Q: How does a binder grip a helical surface crowded with acidic side chains, which are costly to pull out of water? The target is a DUF1311 domain-containing protein from Bacteroidota, and the design is a 63-residue minibinder.

Target: MKKNLLTVLLLLLSVGITQAQTREKAQTQDAETKEAINAFKTVDAELNAVFSKILTQYKSDTEFIKNVKEAQELWLKFRAAEVKAKFPDRTPGTYASGHTICVNDYLTELTVSRIVTLKIWLNGTYEGDICSGSVKIN

Starting design: MEEEVAAFKKLSLTEKAVVTFLMRKAKREILARGGEPSPEEKRLIAVYAAFSEAFIPDSEASQ

Folding the sequences together gives this model.
Amino acid sequence: MKKNLLTVLLLLLSVGITQAQTREKAQTQDAETKEAINAFKTVDAELNAVFSKILTQYKSDTEFIKNVKEAQELWLKFRAAEVKAKFPDRTPGTYASGHTICVNDYLTELTVSRIVTLKIWLNGTYEGDICSGSVKIN
Amino acid sequence: MEEEVAAFKKLSLTEKAVVTFLMRKAKREILARGGEPSPEEKRLIAVYAAFSEAFIPDSEASQ
Repeated sequence: MKKNLLTVLLLLLSVGITQAQTREKAQTQDAETKEAINAFKTVDAELNAVFSKILTQYKSDTEFIKNVKEAQELWLKFRAAEVKAKFPDRTPGTYASGHTICVNDYLTELTVSRIVTLKIWLNGTYEGDICSGSVKIN
Repeated sequence: MEEEVAAFKKLSLTEKAVVTFLMRKAKREILARGGEPSPEEKRLIAVYAAFSEAFIPDSEASQ
């Protein structure tokens, strides 16, 4: 009786340890997935806010406004295409659990880079900059 | 750790999103290498976990 009971208890402990470890990993990954999704939503909203500010500040430059709107439209298509290139459609189950984290992090990376570029127009440039183009002079 | 979290909470919503993204990327690279993380890498992972717990994802937390 003691021998069999000890064997059963040891088996139950090893199952419990394995389940606890698996549950902890899944819960951590679920939290990271939600955070990654929210991080992209946040930087995407900032991109839209930056773009809207540019349209407001430059509204009198009708040629620039036309061209920056076209550039942004093409860039949004480019962002979607880049994600499809890095994470092409595959047979279900091909990508690991946590794939959604990776897609959203790539979207975040691309979007932050575009925000930096667009902020050139909000920051402006120095007087005498031969490369200023449409960028406002401070 | 409390000092780091306090500084993180003062960031704008966009800054919080970028910081957590960068730390998550770093954690992923550390773990993908395999082997035992260094003391510095373990500290980074612990700080990221604390920031992740402190993160408020809605517009109320924005600048």

A: It has to balance polar pairing against nonpolar packing. All structures and outcomes here are computed predictions, and none comes from an assay. Each trial alters the template, meaning the best design so far. Residues belong to the binder unless marked as the target's.

Q: What does trial 1, R28->K in helix 2 with S52->T in helix 3, do?

A: It is predicted to diminish binding. In the template, R28 forms a salt bridge with target D105, and S52 hydrogen-bonds to target E35. Both changes are conservative, yet the variant cannot be placed reliably, so the cause is unclear.

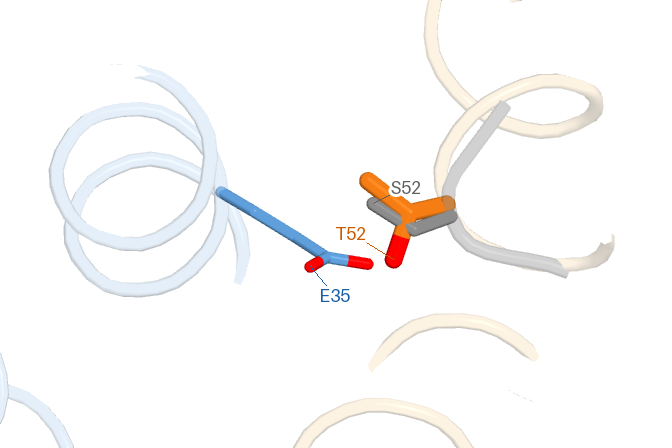
S52->T overlaid on the template's pose, with the old side chain gray, the new one orange and target E35 blue. Here and below, any dashes link polar atoms that lie close in one sampled model; a bond that most other predictions lack is treated as absent in the text.

Q: And trial 2, L13->G with K25->M, both in helix 2?

A: A predicted loss. L13 rests against target T42, while K25 only grazes target E109. The variant's placement is uncertain, but glycine removes a packing side chain and may loosen the helix.

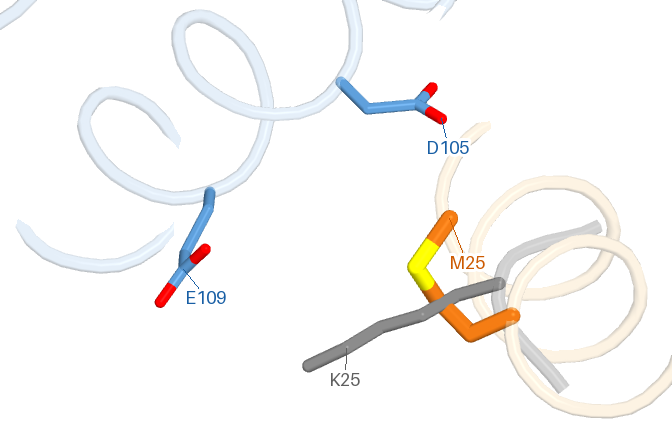
K25->M beside target D105 and E109.

Q: Trial 3 makes P57->A in helix 3. What follows?

A: A large predicted gain, and this becomes the template. P57 lay against target N38, whereas A57 has no lasting contact. However, Y48 and S52 now nestle against target E35, and F55 against target N38. Proline lacks the backbone hydrogen that a helix needs, so alanine probably lets this helix settle and present its other side chains better.

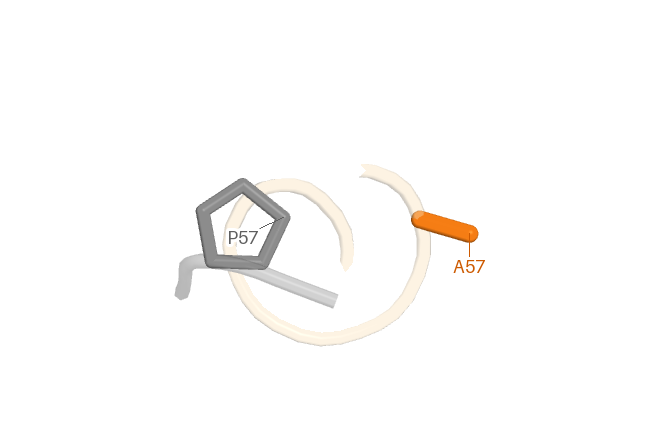
P57->A, with the old binder overlaid on the new pose.

Q: What about trial 4, K27->R in helix 2 with S52->K?

A: It is predicted to diminish binding sharply. R27 keeps the salt bridge to target E32. K52 still touches target E35 but lacks serine's hydrogen bonds to target Q27 and E35. A short hydroxyl may fit here better than a long positive side chain, although the two changes cannot be separated.

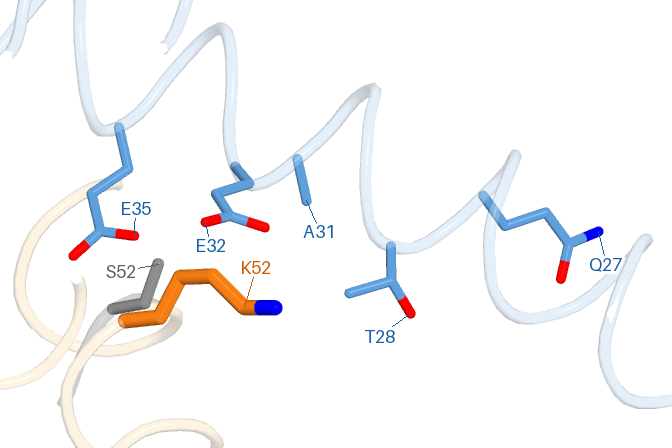
S52->K among target Q27, E32 and E35.

Q: Trial 5 pairs K27->R with S59->N in helix 3. How does it fare?

A: The predicted loss is large. The bridge to target E32 again survives, but N59 only brushes target N38, where serine packed and hydrogen-bonded, and the binder shifts. Both this trial and the previous one contain R27, so it too may be costly.

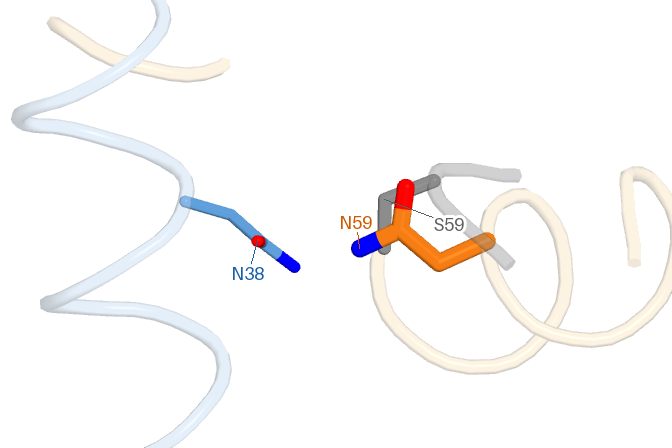
S59->N near target N38, with the old binder overlaid on the new pose.

Q: And trial 6, R24->N in helix 2 with S52->N?

A: A large predicted loss. R24 bridges target E35 and D105 and lies against target A36. Asparagine has neither that charge nor that reach, and S52's hydrogen bonds are also at stake. This is inference, since the variant has no dependable pose.

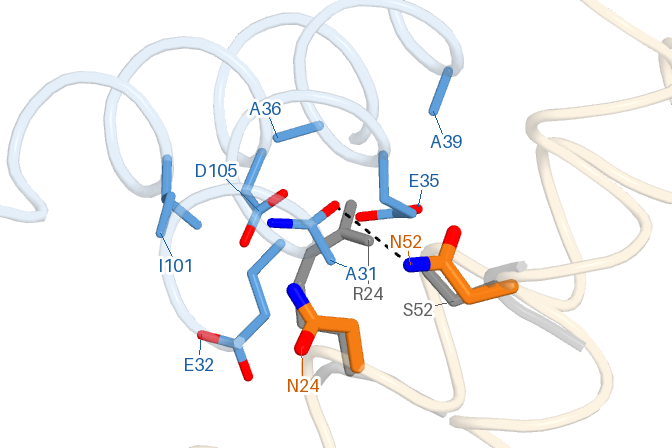
R24->N and S52->N near target E35, A36 and D105.

Q: Trial 7 makes F55->I and E60->Q in helix 3. What happens?

A: The pair is predicted to diminish binding. F55's ring covers target E35, N38 and A39, while isoleucine reaches only the first. Neutral Q60 gives up the salt bridge to target K34. The binder also moves, and T20 and S52 lose their hydrogen bonds to target E35.

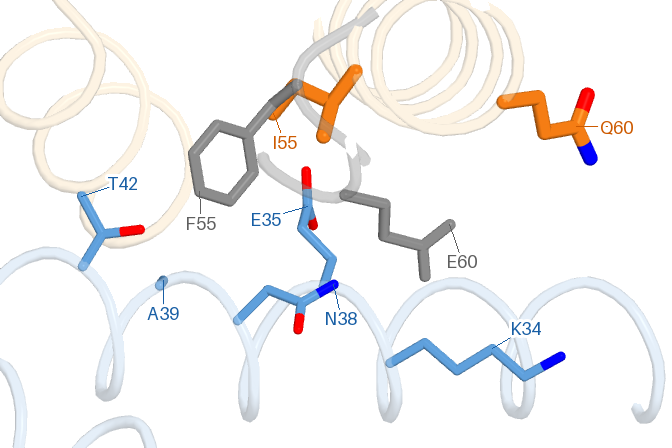
F55->I and E60->Q near target K34, E35, N38 and A39.

Q: What of trial 8, F21->A in helix 2 with S59->V?

A: It gives a predicted loss. F21 spreads across target D105, T108 and E109, a patch that alanine hardly reaches. V59 stays against target N38 but has no hydroxyl for the hydrogen bond. Either deficit could matter.

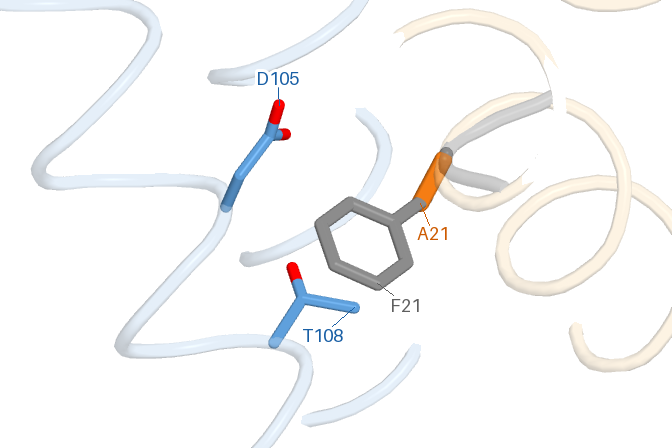
F21->A near target D105 and T108, with the old binder overlaid on the new pose.

Q: Trial 9 combines R28->H with I56->E in helix 3. The result?

A: This is predicted to diminish binding. H28 trades the salt bridge with target D105 for a hydrogen bond to target E32. E56 retains packing with target K34 and E35 and adds hydrogen bonds to the target's E35 backbone and N38, while S59 loses its own to that asparagine. The new bonds may not repay making the binder more negative beside an acidic surface.

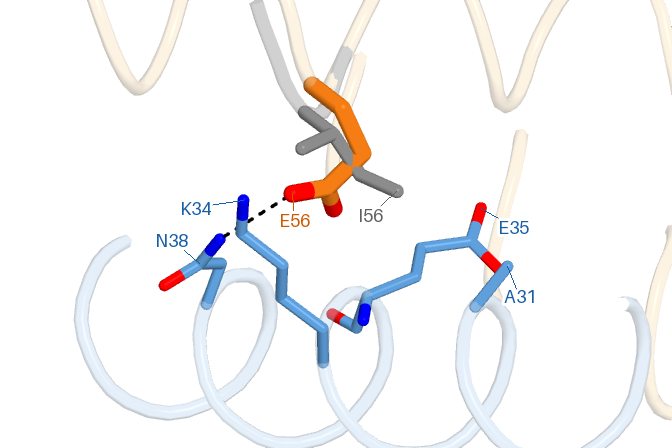
I56->E among target K34, E35 and N38.

Q: And trial 10, A49->P with E53->D, both in helix 3?

A: Predicted binding is about unchanged, so the template stays. A49's contact with target Q27 and E53's salt bridge to target R23 both disappear as the binder shifts. They seem dispensable here, though the contacts do not explain why proline is tolerated.

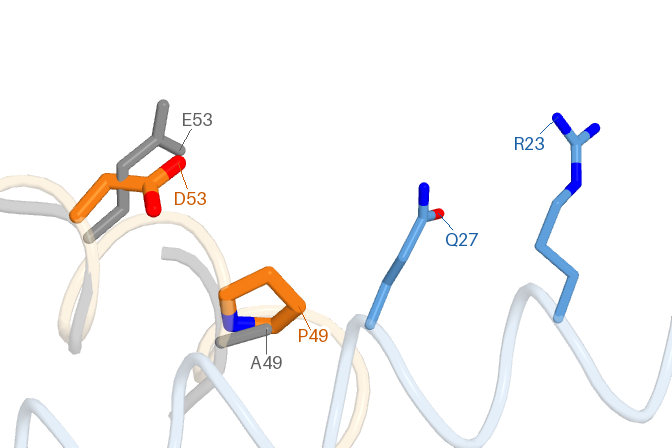
A49->P and E53->D near target R23 and Q27.

Q: Trial 11 makes A50->S in the same helix. What does that do?

A: It leaves predicted binding much the same and is not kept. Alanine only skims target R23, and serine finds no steady partner, suggesting that this position contributes little.

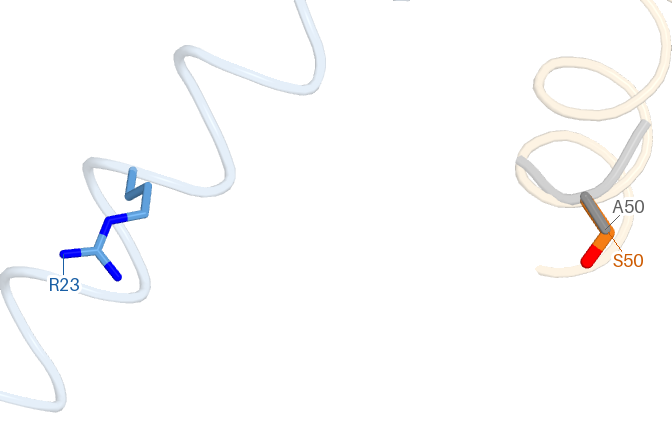
A50->S beside target R23.

Q: How about trial 12, L13->F with E53->F?

A: It is predicted to diminish binding greatly. Despite its size, F13 makes less contact with target T42 than leucine did, and F53 loses the bridge to target R23. Losing that bridge was tolerated in trial 10, so a poor fit of one or both rings seems likelier.

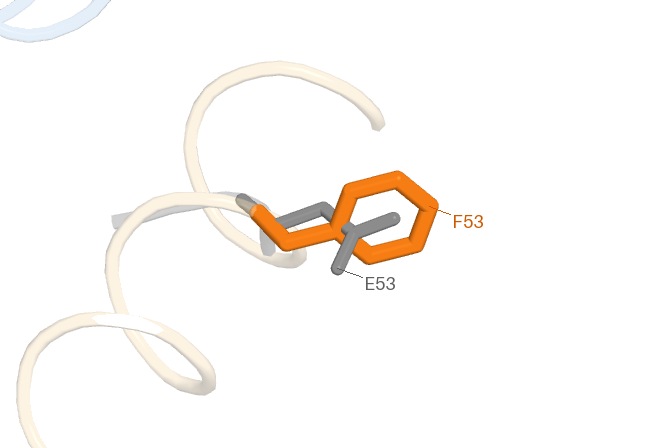
E53->F, with the old binder overlaid on the new pose.

Q: Trial 13 brings A17->Y in helix 2 and F55->Y. What comes of it?

A: A large predicted loss. A17 sits against target A39 and T42, and F55 also touches target A39. Tyrosine may overcrowd the space that a methyl group filled, but without a trustworthy pose neither change can be singled out.

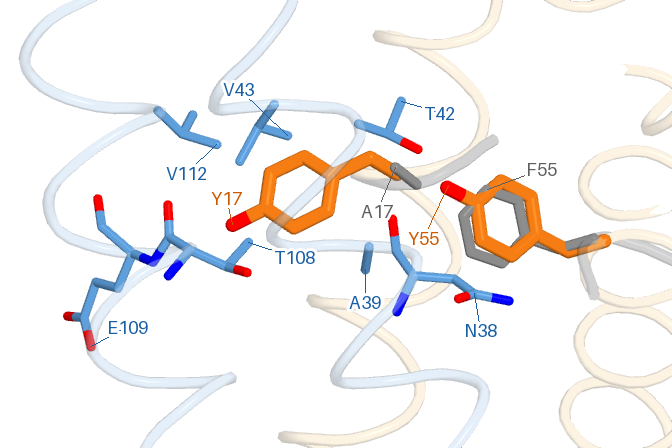
A17->Y and F55->Y overlaid on the template's pose, near target N38, A39 and T42.

Q: And trial 14, E60->Y alone?

A: The change is predicted to diminish binding. The salt bridge to target K34 gives way to a glancing touch. I56 also loses contact with that lysine, and S59 its hydrogen bond to target N38, so the glutamate probably helps hold this end of the helix down.

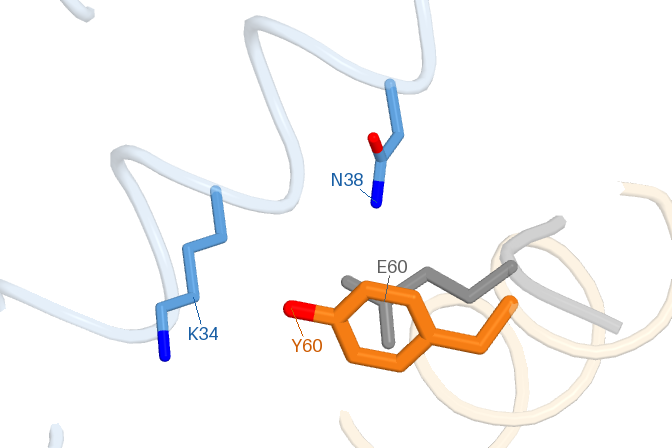
E60->Y near target K34 and N38.

Q: Trial 15 makes T20->V in helix 2 and S62->A in helix 3. What is the outcome?

A: It is predicted to boost binding, and both changes enter the template. V20 still presses against target E35, without threonine's hydrogen bond, while position 62 has no steady contact before or after. The contacts do not explain the gain. Perhaps target E35 has enough polar partners already, or alanine steadies the helix end.

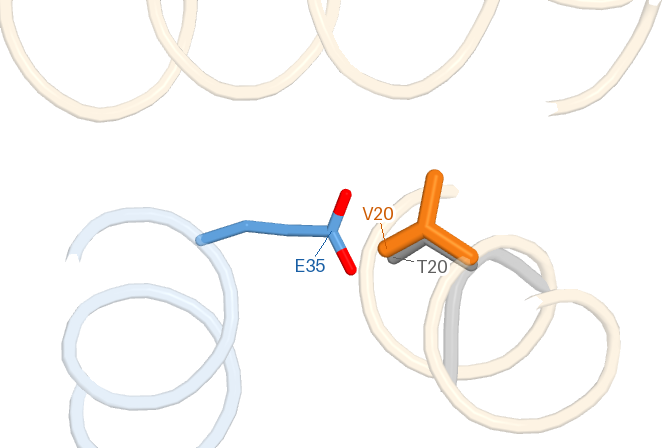
T20->V beside target E35.

Q: What does trial 16, I56->Y, do?

A: Predicted binding holds about level, and the template keeps I56. Tyrosine stays against target K34 and E35 and swaps target A31 for N38. E60 exchanges its bridge to target K34 for a hydrogen bond to target N38. These and other small trades appear to cancel.

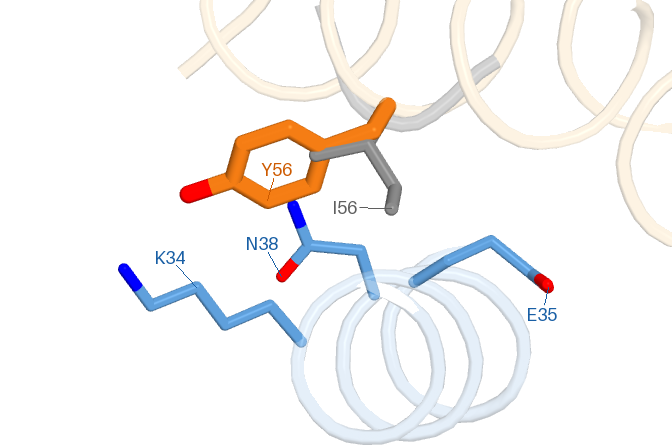
I56->Y near target K34, E35 and N38, with the old binder overlaid on the new pose.

Q: And trial 17, V18->L in helix 2 with F55->L?

A: The result is a large predicted loss, with no reliable placement. V18 lightly touches target V43 and V112, where leucine might crowd, and L55 lacks the broad ring. All three replacements of F55 accompany predicted losses, though each comes with a second change.

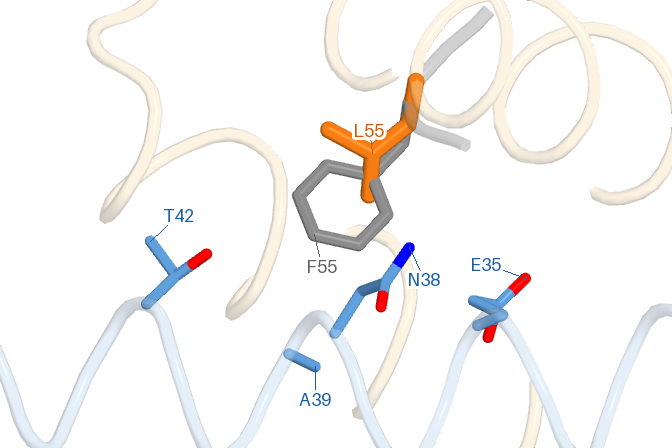
F55->L overlaid on the template's pose, near target E35, N38 and A39.

Q: Trial 18 makes F21->L and A26->G in helix 2. How does it compare?

A: A predicted gain, and both are carried forward. L21 keeps contact with target D105 and T108 but leaves target E109, which now forms a salt bridge with K25. Leucine may make room for that pair while retaining packing that alanine could not. Position 26 has no steady contact either way, and its share is unknown. The gain comes despite T14 parting from target E46, and R24 from target A36.

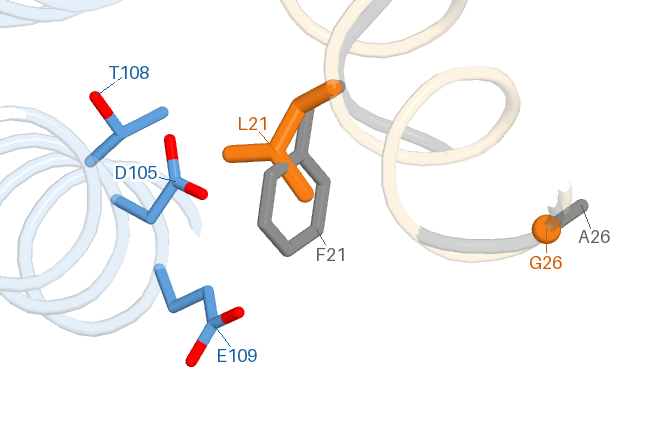
F21->L and A26->G with target D105, T108 and E109, the old binder overlaid on the new pose.

Q: What about trial 19, L11->F in the loop before helix 2, with L21->Y?

A: It is predicted to diminish binding. L11 tucks against target N4, L5 and V8, and F11 loses those contacts. Y21 touches the same residues as leucine, but K25's bridge to target E109 and S52's hydrogen bond to target Q27 vanish. Either ring could be responsible.

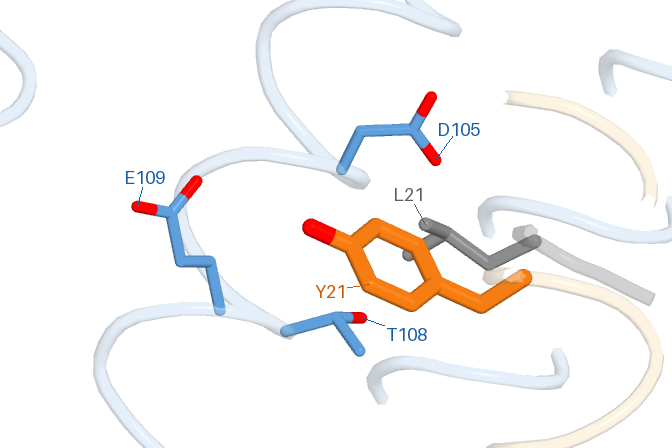
L21->Y near target D105, T108 and E109.

Q: Which design is best overall?

A: The one from trial 18, carrying T20->V, F21->L, A26->G, P57->A and S62->A, with a large predicted gain over the start.

Final design: MEEEVAAFKKLSLTEKAVVVLLMRKGKREILARGGEPSPEEKRLIAVYAAFSEAFIADSEAAQ

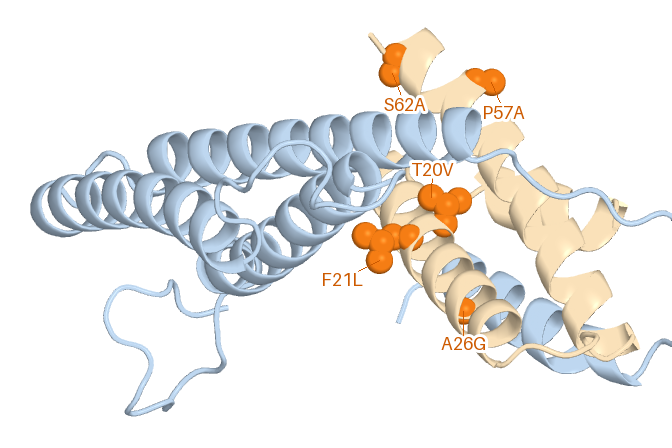
The final complex, with the target pale blue, the binder pale orange and the changed side chains as orange spheres.

Q: So what does this target want from a binder?

A: The predictions favor positive side chains along helix 2: R24 between target E35 and D105, K25 at target E109, and K27 and R28 at target E32. Beside them they favor a small A17 and aliphatic packing from L11, L13, V20 and L21.

On helix 3, they favor alanine over proline at 57, the rings of Y48 and F55 against target E35, small hydroxyls at 52 and 59 for hydrogen bonds, and glutamate at 60 facing target K34.

They disfavor tyrosine at 60. Less certainly, because those changes come in pairs, they disfavor aromatic rings at 11, 13, 17 and 21, arginine at 27, and replacing R24, R28, S52, F55 or S59.